# Side-chain swaps in a minibinder against an MSP domain-containing protein

The target was an MSP domain-containing protein from a Desulfobacteraceae bacterium.

Target sequence: MNPKVARLIGQAGDTIETDITITPPAINKFDITSVEAKDGAHIRFKMGEKVKSDPQRFILHISNLKPDPGRYFDKITLTTTSTLSPEISIRVFGIIREK

Starting binder sequence: MEEDFDYELFSKMDETDEEFLRFLEERIERYEREARRAPSEELLDFLMFLRFIREAVRQIIEERERQ

Co-folded model of the target and the binder:
């Protein structure tokens, strides 16, 4: 099983971003109805615009907001319309270094 | 219970990379022993997360020592 982990590693003052792709299986398509962070203090996140395609997929964009060196972790919970996968969790860690 | 895992990790966020790595390795070893005794989906998932962090910290230290 592949864990869903977002890593935000870089230097303070740099743009530090990562993308997480969520691909519903063809036999259990679903939509995402909410996206929330457990802490939210050091990250910005946004669902990307959907491109009409088959199979449908979602891209979650995650950006670091911590301006100074340090480490943090968070957890993003996606609520879905799936009865089989009603919640998807993405663990996040950030390691922001001095220049 | 989940709060206990998170709380201890948070308490080490201001340490040096080397101190943080030692903390991660100790916690991973402790959780690996617990997983052998009483595995759970939550524990195994958290172990995988800690291993990802450990590898990232190891790479940061190694890169710095190469310079």
């Amino acid at each position: 099983m592949n864990p869903k982990v977002a890593r935000l590693i870089g230097q303070a003052g740099d743009t530090i971003e990562t993308d997480i792709t969520i691909t519903p299986p063809a036999i259990n398509k679903f939509d995402i109805t909410s996206v929330e962070a457990k802490d939210g203090a050091h990250i910005r996140f946004k669902m990307g615009e959907k491109v009409k395609s088959d199979p449908q997929r979602f891209i979650l964009h995650i950006s670091n907001l911590k301006p100074d060196p340090g480490r943090y972790f968070d957890k993003i919970t996606l609520t879905t319309t799936s009865t089989l996968s009603p919640e998807i969790s993405i663990r996040v860690f950030g390691i922001i270094r001095e220049k | 219970m989940e709060e206990d895992f998170d709380y201890e990790l948070f308490s080490k966020m201001d340490e040096t990379d080397e101190e943080f790595l030692r903390f991660l390795e100790e916690r991973i070893e402790r959780y690996e022993r617990e997983a052998r005794r009483a595995p759970s989906e939550e524990l195994l998932d958290f172990l995988m997360f800690l291993r990802f962090i450990r590898e990232a910290v190891r790479q940061i230290i190694e890169e710095r020592e190469r310079q």

All structures and changes in binding described here were computed, and none was checked by experiment.

## Trial 1: Phe46 to Ala, Ile53 to Leu

Both swaps lay in the binder's third helix, where Phe46 rested against target Arg91 and Ile53 against target Phe93. Predicted affinity was far lower than for the parent, the best design so far and here the starting binder. No reliable complex was modelled, so the effects of removing a ring and reshaping a branched side chain could not be separated.

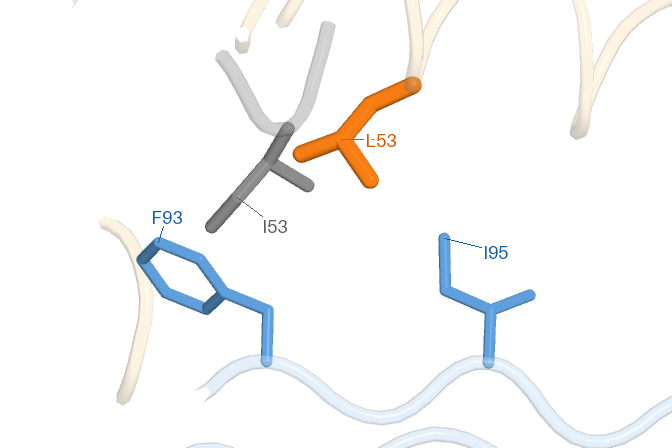
Binder Ile53 to Leu near target Phe93 and Ile95, with the old side chain gray, the new one orange and target residues blue. Only one of the repeated predictions is pictured each time, with dashes for its possible hydrogen bonds; only those that persist from model to model count as bonds in the text.

## Trial 2: Glu15 to Pro, Phe49 to Trp, Gln59 to Val

Binder loop residue Glu15 made a backbone hydrogen bond to target Arg71. In the third helix, Phe49 lay against target Val5, Phe73, Arg91, Val92 and Phe93, while Gln59 grazed target Arg7. The variant came out behind in the prediction. Pro15 and Trp49 kept the old contacts, and Val59 had no lasting partner. The first helix lost several interactions and gained others, suggesting that the larger ring or stiffer loop had altered its seating.

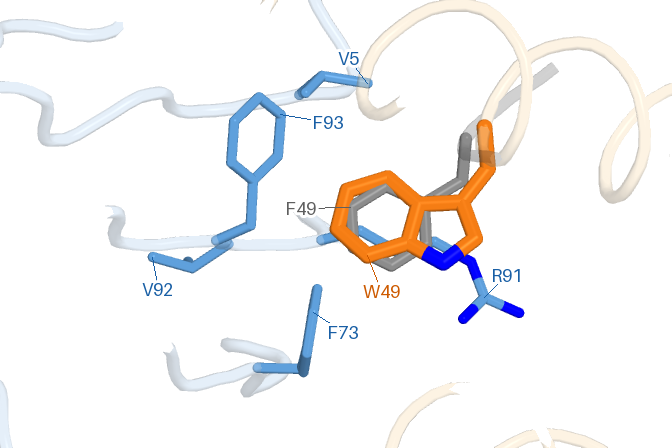
Binder Phe49 to Trp among target Val5, Phe73, Arg91, Val92 and Phe93.

## Trial 3: Phe49 to Met, Val57 to Thr

Binder Phe49 covered the largely hydrophobic patch around target Phe73 and Phe93, and Val57 brushed target Ile95. Predicted affinity decreased sharply. Met49 reached only target Val5 and Arg91, and Thr57 made no steady contact. The lost aromatic packing probably contributed, although the more polar threonine may also have mattered.

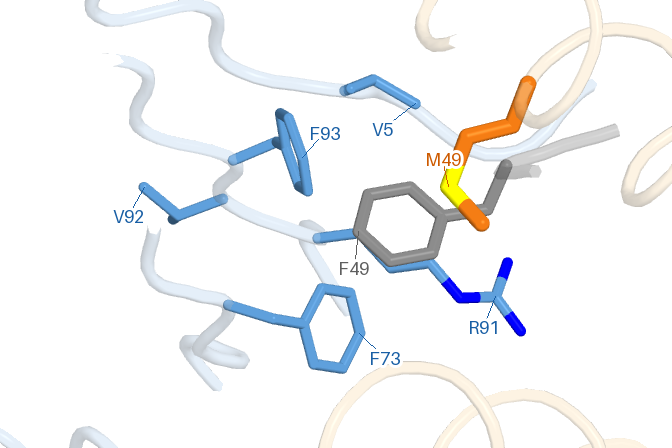
Binder Phe49 to Met with target Val5, Phe73, Arg91, Val92 and Phe93.

## Trial 4: Phe20 to Ala, Phe49 to Val

Phe20, in the binder's second helix, leaned on target Arg71, and Phe49 occupied the hydrophobic patch. The pair of swaps was predicted to be very harmful. The binder could not be placed with confidence, plausibly because two broad packing surfaces had gone at once.

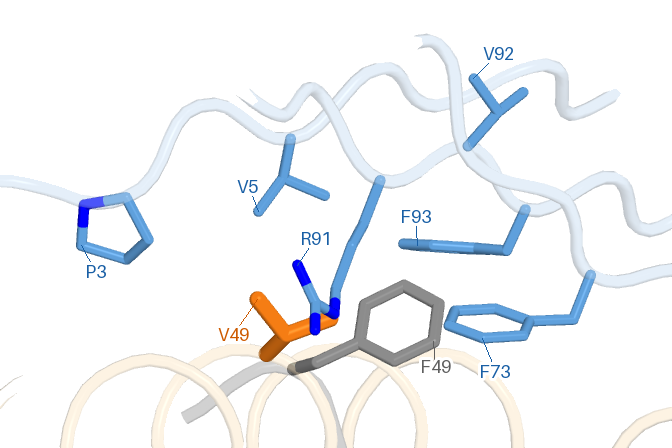
Binder Phe49 to Val near target Pro3, Val5, Phe73, Arg91, Val92 and Phe93.

## Trial 5: Phe10 to Ile, Phe49 to Arg

Phe10, in the binder's first helix, and Phe49 both touched target Phe73. This variant scored far below the parent in the prediction, and its bound position was uncertain. Arg49 would have put a positive charge on a hydrophobic surface beside target Arg91, a likely penalty, though Ile10 may have added to it.

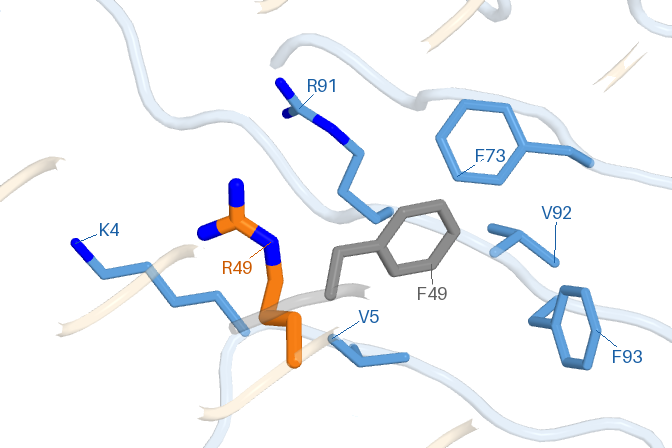
Binder Phe49 to Arg near target Lys4, Val5, Phe73, Arg91, Val92 and Phe93.

## Trial 6: Phe10 to Arg, Phe20 to Tyr, Phe49 to Ala

Binder Phe10 touched target Phe73, Phe20 touched target Arg71, and Phe49 spanned the hydrophobic patch. Predicted affinity was lower. Ala49 only skimmed target Val5 and Arg91, whereas Arg10 still met Phe73 and Tyr20 added target Phe93 to its Arg71 contact. The new packing may have partly offset the missing ring.

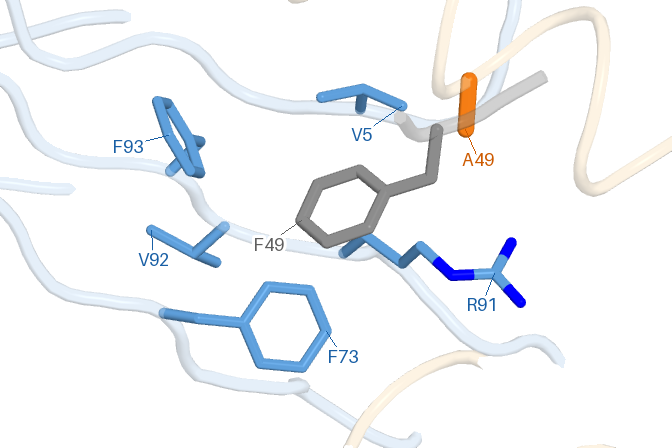
Binder Phe49 to Ala with target Val5, Phe73, Arg91, Val92 and Phe93.

## Trial 7: Glu2 to Arg, Leu9 to Glu, Met13 to Val

In the binder's first helix, Glu2 formed a salt bridge with target Lys75, and Leu9 touched target Phe73. Met13 lay along target Arg71, Tyr72 and Phe73, with a backbone hydrogen bond to Arg71. Together the swaps were predicted to be roughly harmless, and the parent was retained. Arg2 and Glu9 left the interface, and Val13 kept only the hydrogen bond, suggesting that the original side chains contributed little net binding.

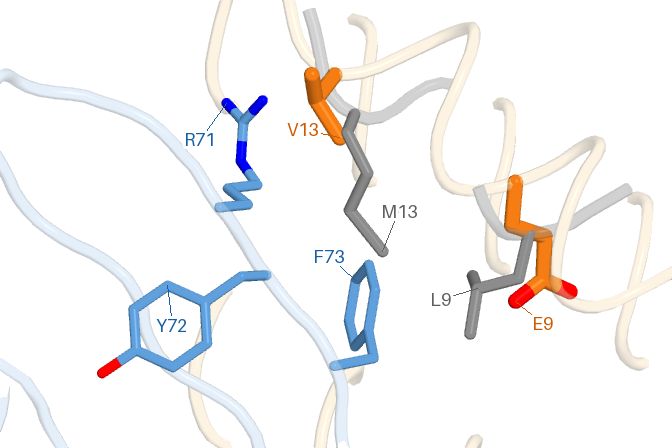
Binder Met13 to Val and Leu9 to Glu beside target Arg71, Tyr72 and Phe73.

## Trial 8: Glu15 to Tyr, Ala56 to Leu

Binder Glu15 made its backbone bond to target Arg71, and Ala56, in the third helix, sat against target Phe93. The design came out far behind in the prediction. Tyr15 kept the bond, but Leu56 met target Ile9 and Ile95 instead of Phe93. Binder Phe49 lost target Val92, and Met13 lost its hydrogen bond. Leucine may have been too bulky for this close approach, though Tyr15 could share the blame.

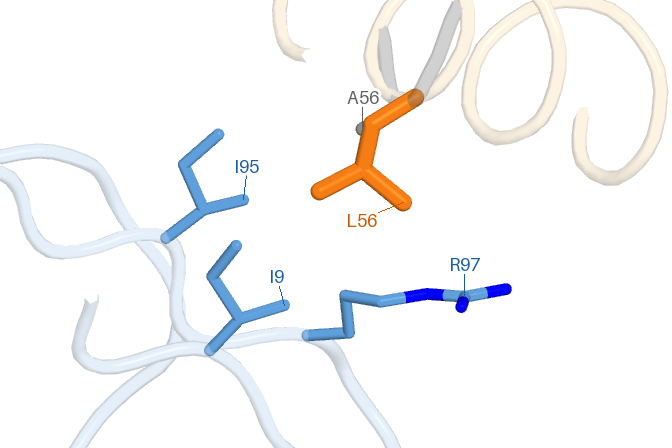
Binder Ala56 to Leu near target Ile9, Ile95 and Arg97, with the old binder overlaid on the new pose.

## Trial 9: Ile53 to Val, Ile60 to Ala

Binder Ile53 contacted target Phe93, and Ile60, two turns further along, contacted target Ile95 and Arg97. A large decrease in predicted affinity followed. Val53 touched target Phe73 as well as Phe93, but Ala60 scarcely reached Arg97 and lost Ile95. Weaker hydrophobic cover at this end of the helix was a likely cause, and new salt bridges from binder Asp6 did not compensate.

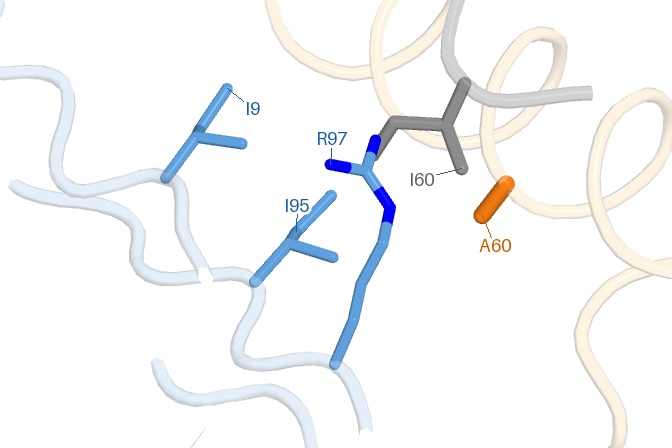
Binder Ile60 to Ala near target Ile9, Ile95 and Arg97.

## Trial 10: Ile53 to Lys, Glu63 to Ile

Binder Ile53 rested on target Phe93, and Glu63 paired with target Arg97. Predicted affinity was much lower, and no dependable binding geometry emerged. Placing a charge against an aromatic patch and removing a salt bridge could each have been costly.

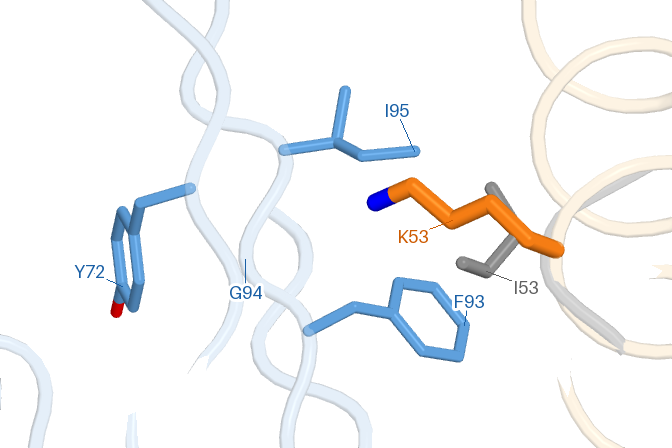
Binder Ile53 to Lys near target Tyr72, Phe93, Gly94 and Ile95, with the variant overlaid on the parent's pose.

## Trial 11: Asp6 to Tyr, Asp45 to Trp

Binder Asp6 formed a salt bridge with target Lys38 and touched target Phe73, while Asp45 paired with target Arg91. The swaps were predicted to be strongly harmful. Tyr6 retained Phe73 and Trp45 found target Pro3, but both salt bridges vanished, as did that between binder Glu63 and target Arg97. Aromatic bulk seemed a poor substitute for negative charge beside these basic residues.

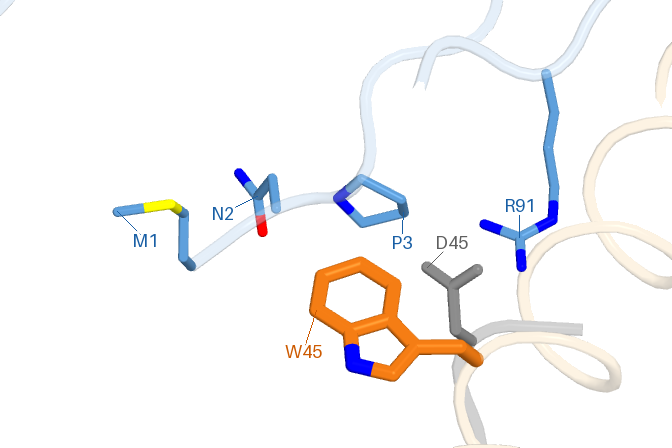
Binder Asp45 to Trp near target Met1, Asn2, Pro3 and Arg91.

## Trial 12: Asp17 to Tyr, Phe52 to Trp

Asp17, in the binder's second helix, paired with target Arg71, and Phe52, in the third, touched target Val5. The variant scored below the parent in the prediction. Tyr17 moved to target Ile95, and Trp52 added target Arg7. This extra packing apparently did not repay the loss of the Arg71 salt bridge and of that between binder Asp6 and target Lys38.

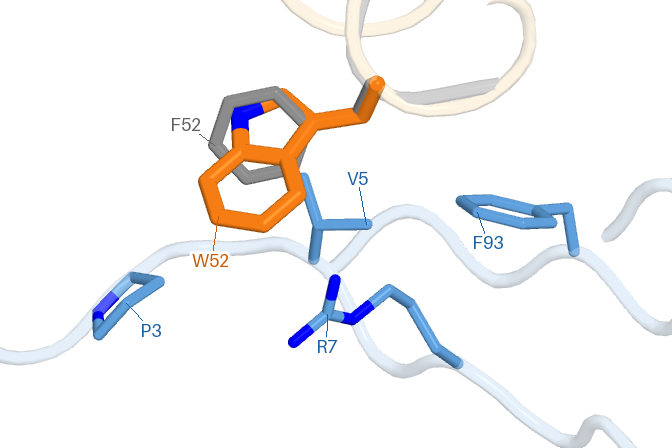
Binder Phe52 to Trp near target Pro3, Val5, Arg7 and Phe93.

## Trial 13: Asp6 to Ala, Phe49 to Met, Ile53 to Ala

Binder Asp6 engaged target Lys38 and Phe73, Phe49 covered the hydrophobic patch, and Ile53 met target Phe93. Predicted affinity decreased. Ala6 lost its partners and Ala53 still touched Phe93. Met49 reached target Val5, Phe73 and Arg91 but missed Val92 and Phe93, again suggesting that methionine could not replace the ring. A new salt bridge from binder Glu42 to Arg91 may have softened the loss.

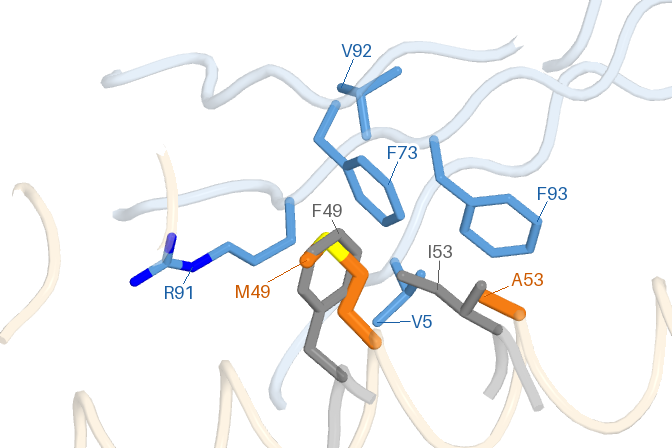
Binder Phe49 to Met and Ile53 to Ala with target Val5, Phe73, Arg91, Val92 and Phe93.

## Trial 14: Lys12 to Ala, Ile53 to Met

Lys12, late in the binder's first helix, made only glancing contact with target Arg71, and Ile53 lay on target Phe93. The variant came out ahead in the prediction and became the parent. Ala12 gained a backbone hydrogen bond to Arg71, and Met53 stayed on Phe93. Removing a positive charge near the arginine may have helped, as may a flexible side chain able to mould to the ring.

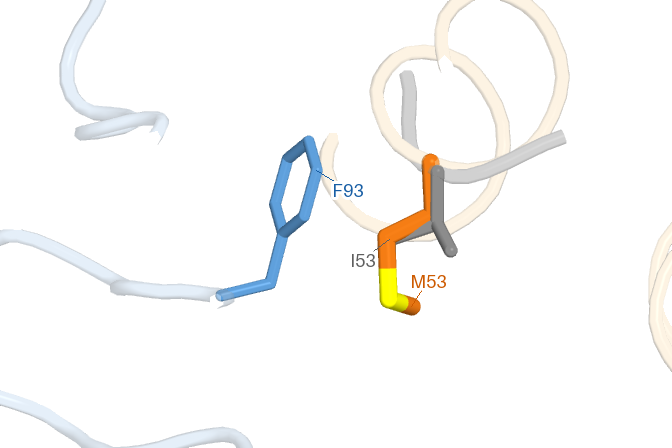
Binder Ile53 to Met beside target Phe93.

## Trial 15: Met13 to Leu, Glu15 to Ala, Phe52 to Ala

In the new parent, binder Met13 touched target Arg71 and Phe73, both Met13 and Glu15 made backbone bonds to Arg71, and Phe52 touched target Val5. Predicted affinity increased, and all three swaps were carried forward. Each new residue kept its predecessor's contacts, which therefore did not explain the gain. Elsewhere, binder Asp6 and Phe46 engaged target Arg91 and Phe20 reached Phe73, while Asp6 and Phe10 left Phe73. The binder may have settled into a better fit.

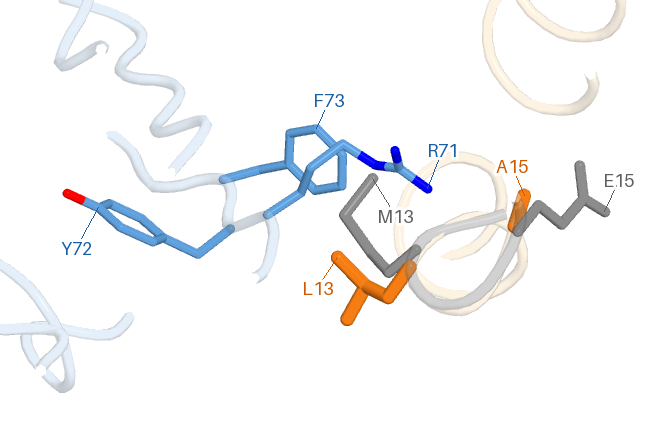
Binder Met13 to Leu and Glu15 to Ala beside target Arg71, Tyr72 and Phe73.

## Trial 16: Leu13 to Pro, Ala56 to Asp

Binder Leu13 touched target Arg71 and Phe73 and made a backbone bond to Arg71, while Ala56 sat on target Phe93. The combination was predicted to be harmful. Asp56 gained a salt bridge with target Arg7 and touched Ile9 and Phe93. Pro13, however, hardly met Arg71, and the backbone bonds from binder positions 12 and 13 disappeared. Proline probably distorted the helix end, and partly burying aspartate may also have carried a cost.

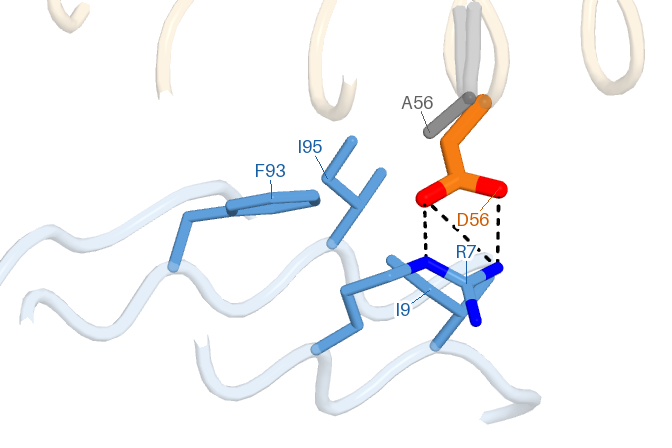
Binder Ala56 to Asp near target Arg7, Ile9, Phe93 and Ile95.

## Trial 17: Phe10 to Arg, Thr16 to Ser

In this parent, binder Phe10 had no persistent target contact, and loop residue Thr16 just brushed target Arg71. Predicted affinity was higher, so the variant became the parent. Arg10 lay against target Phe73, and Ser16 made a backbone bond to Arg71, while Ala12 lost its own. Binder Glu2 also paired with target Lys38. Arginine can stack on aromatic rings and serine may have eased the loop's fit, but neither swap was tested alone.

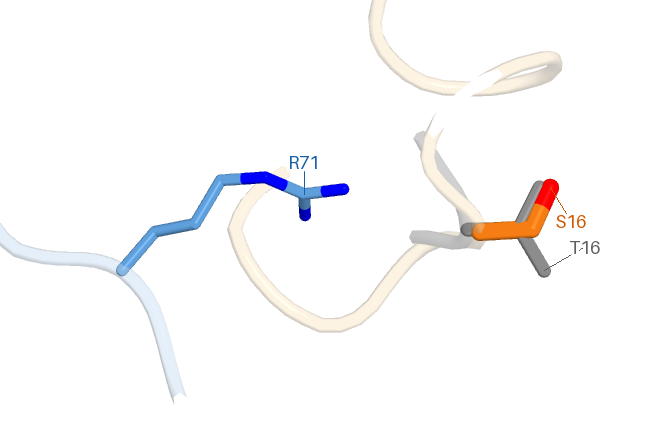
Binder Thr16 to Ser beside target Arg71.

## Trial 18: Arg10 to Phe, Leu13 to Pro, Phe23 to Tyr

Binder Arg10 touched target Phe73, Leu13 engaged target Arg71 and Phe73, and Phe23, in the second helix, had no steady target partner. The design scored below the parent in the prediction. Phe10 kept the Phe73 contact and Tyr23 remained unengaged. Pro13 again lost its packing and backbone bond, making it the likeliest cause.

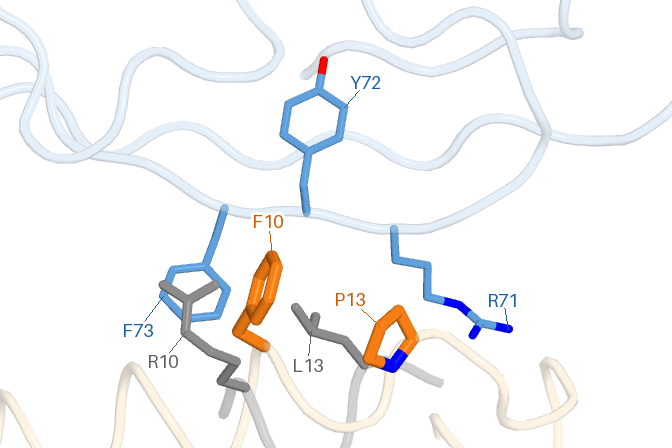
Binder Leu13 to Pro and Arg10 to Phe beside target Arg71, Tyr72 and Phe73.

## The final design

The best design came from trial 17 and carried Phe10 to Arg, Lys12 to Ala, Met13 to Leu, Glu15 to Ala, Thr16 to Ser, Phe52 to Ala and Ile53 to Met. Its predicted affinity was far higher than that of the starting binder, and its interface was modelled with confidence.

Final binder sequence: MEEDFDYELRSALDASDEEFLRFLEERIERYEREARRAPSEELLDFLMFLRAMREAVRQIIEERERQ

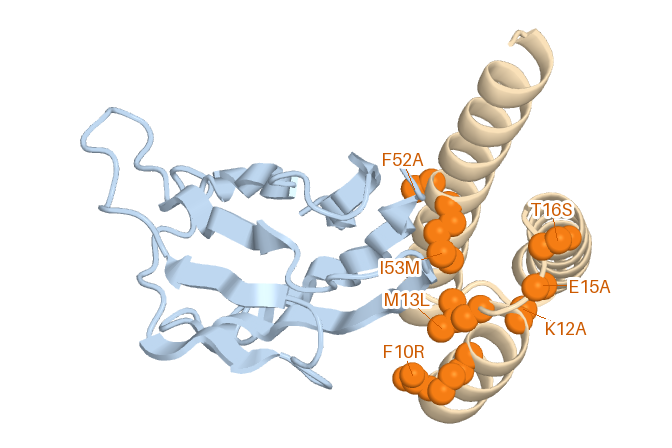
The final complex, with the target pale blue, the binder pale orange and side chains differing from the start as orange spheres.

## What the predictions favored

The predictions favored hydrophobic cover of the target's strands, centred on binder Phe49 against target Val5, Phe73, Arg91, Val92 and Phe93. Every variant replacing that ring fell behind, though each carried other swaps too. Along the same helix, the preferred design had Met53 and a small Ala56 on target Phe93, and Ile60 on target Ile95 and Arg97. Alanine sufficed at binder position 52.

Around this core, the predictions favored acidic partners for the target's basic residues: binder Glu2 and Asp6 for Lys38, Lys75 and Arg91, Asp17 for Arg71, and Glu63 for Arg97. Of these, Glu2 appeared dispensable. Target Arg71 was also held by backbone hydrogen bonds from binder Leu13, Ala15 and Ser16, and by the ring of Phe20.

Changes to avoid, judging from these combined swaps, were proline at binder position 13, positive charge at 49 or 53, larger side chains at 56, alanine at 60, and aromatic rings in place of the salt-bridging aspartates.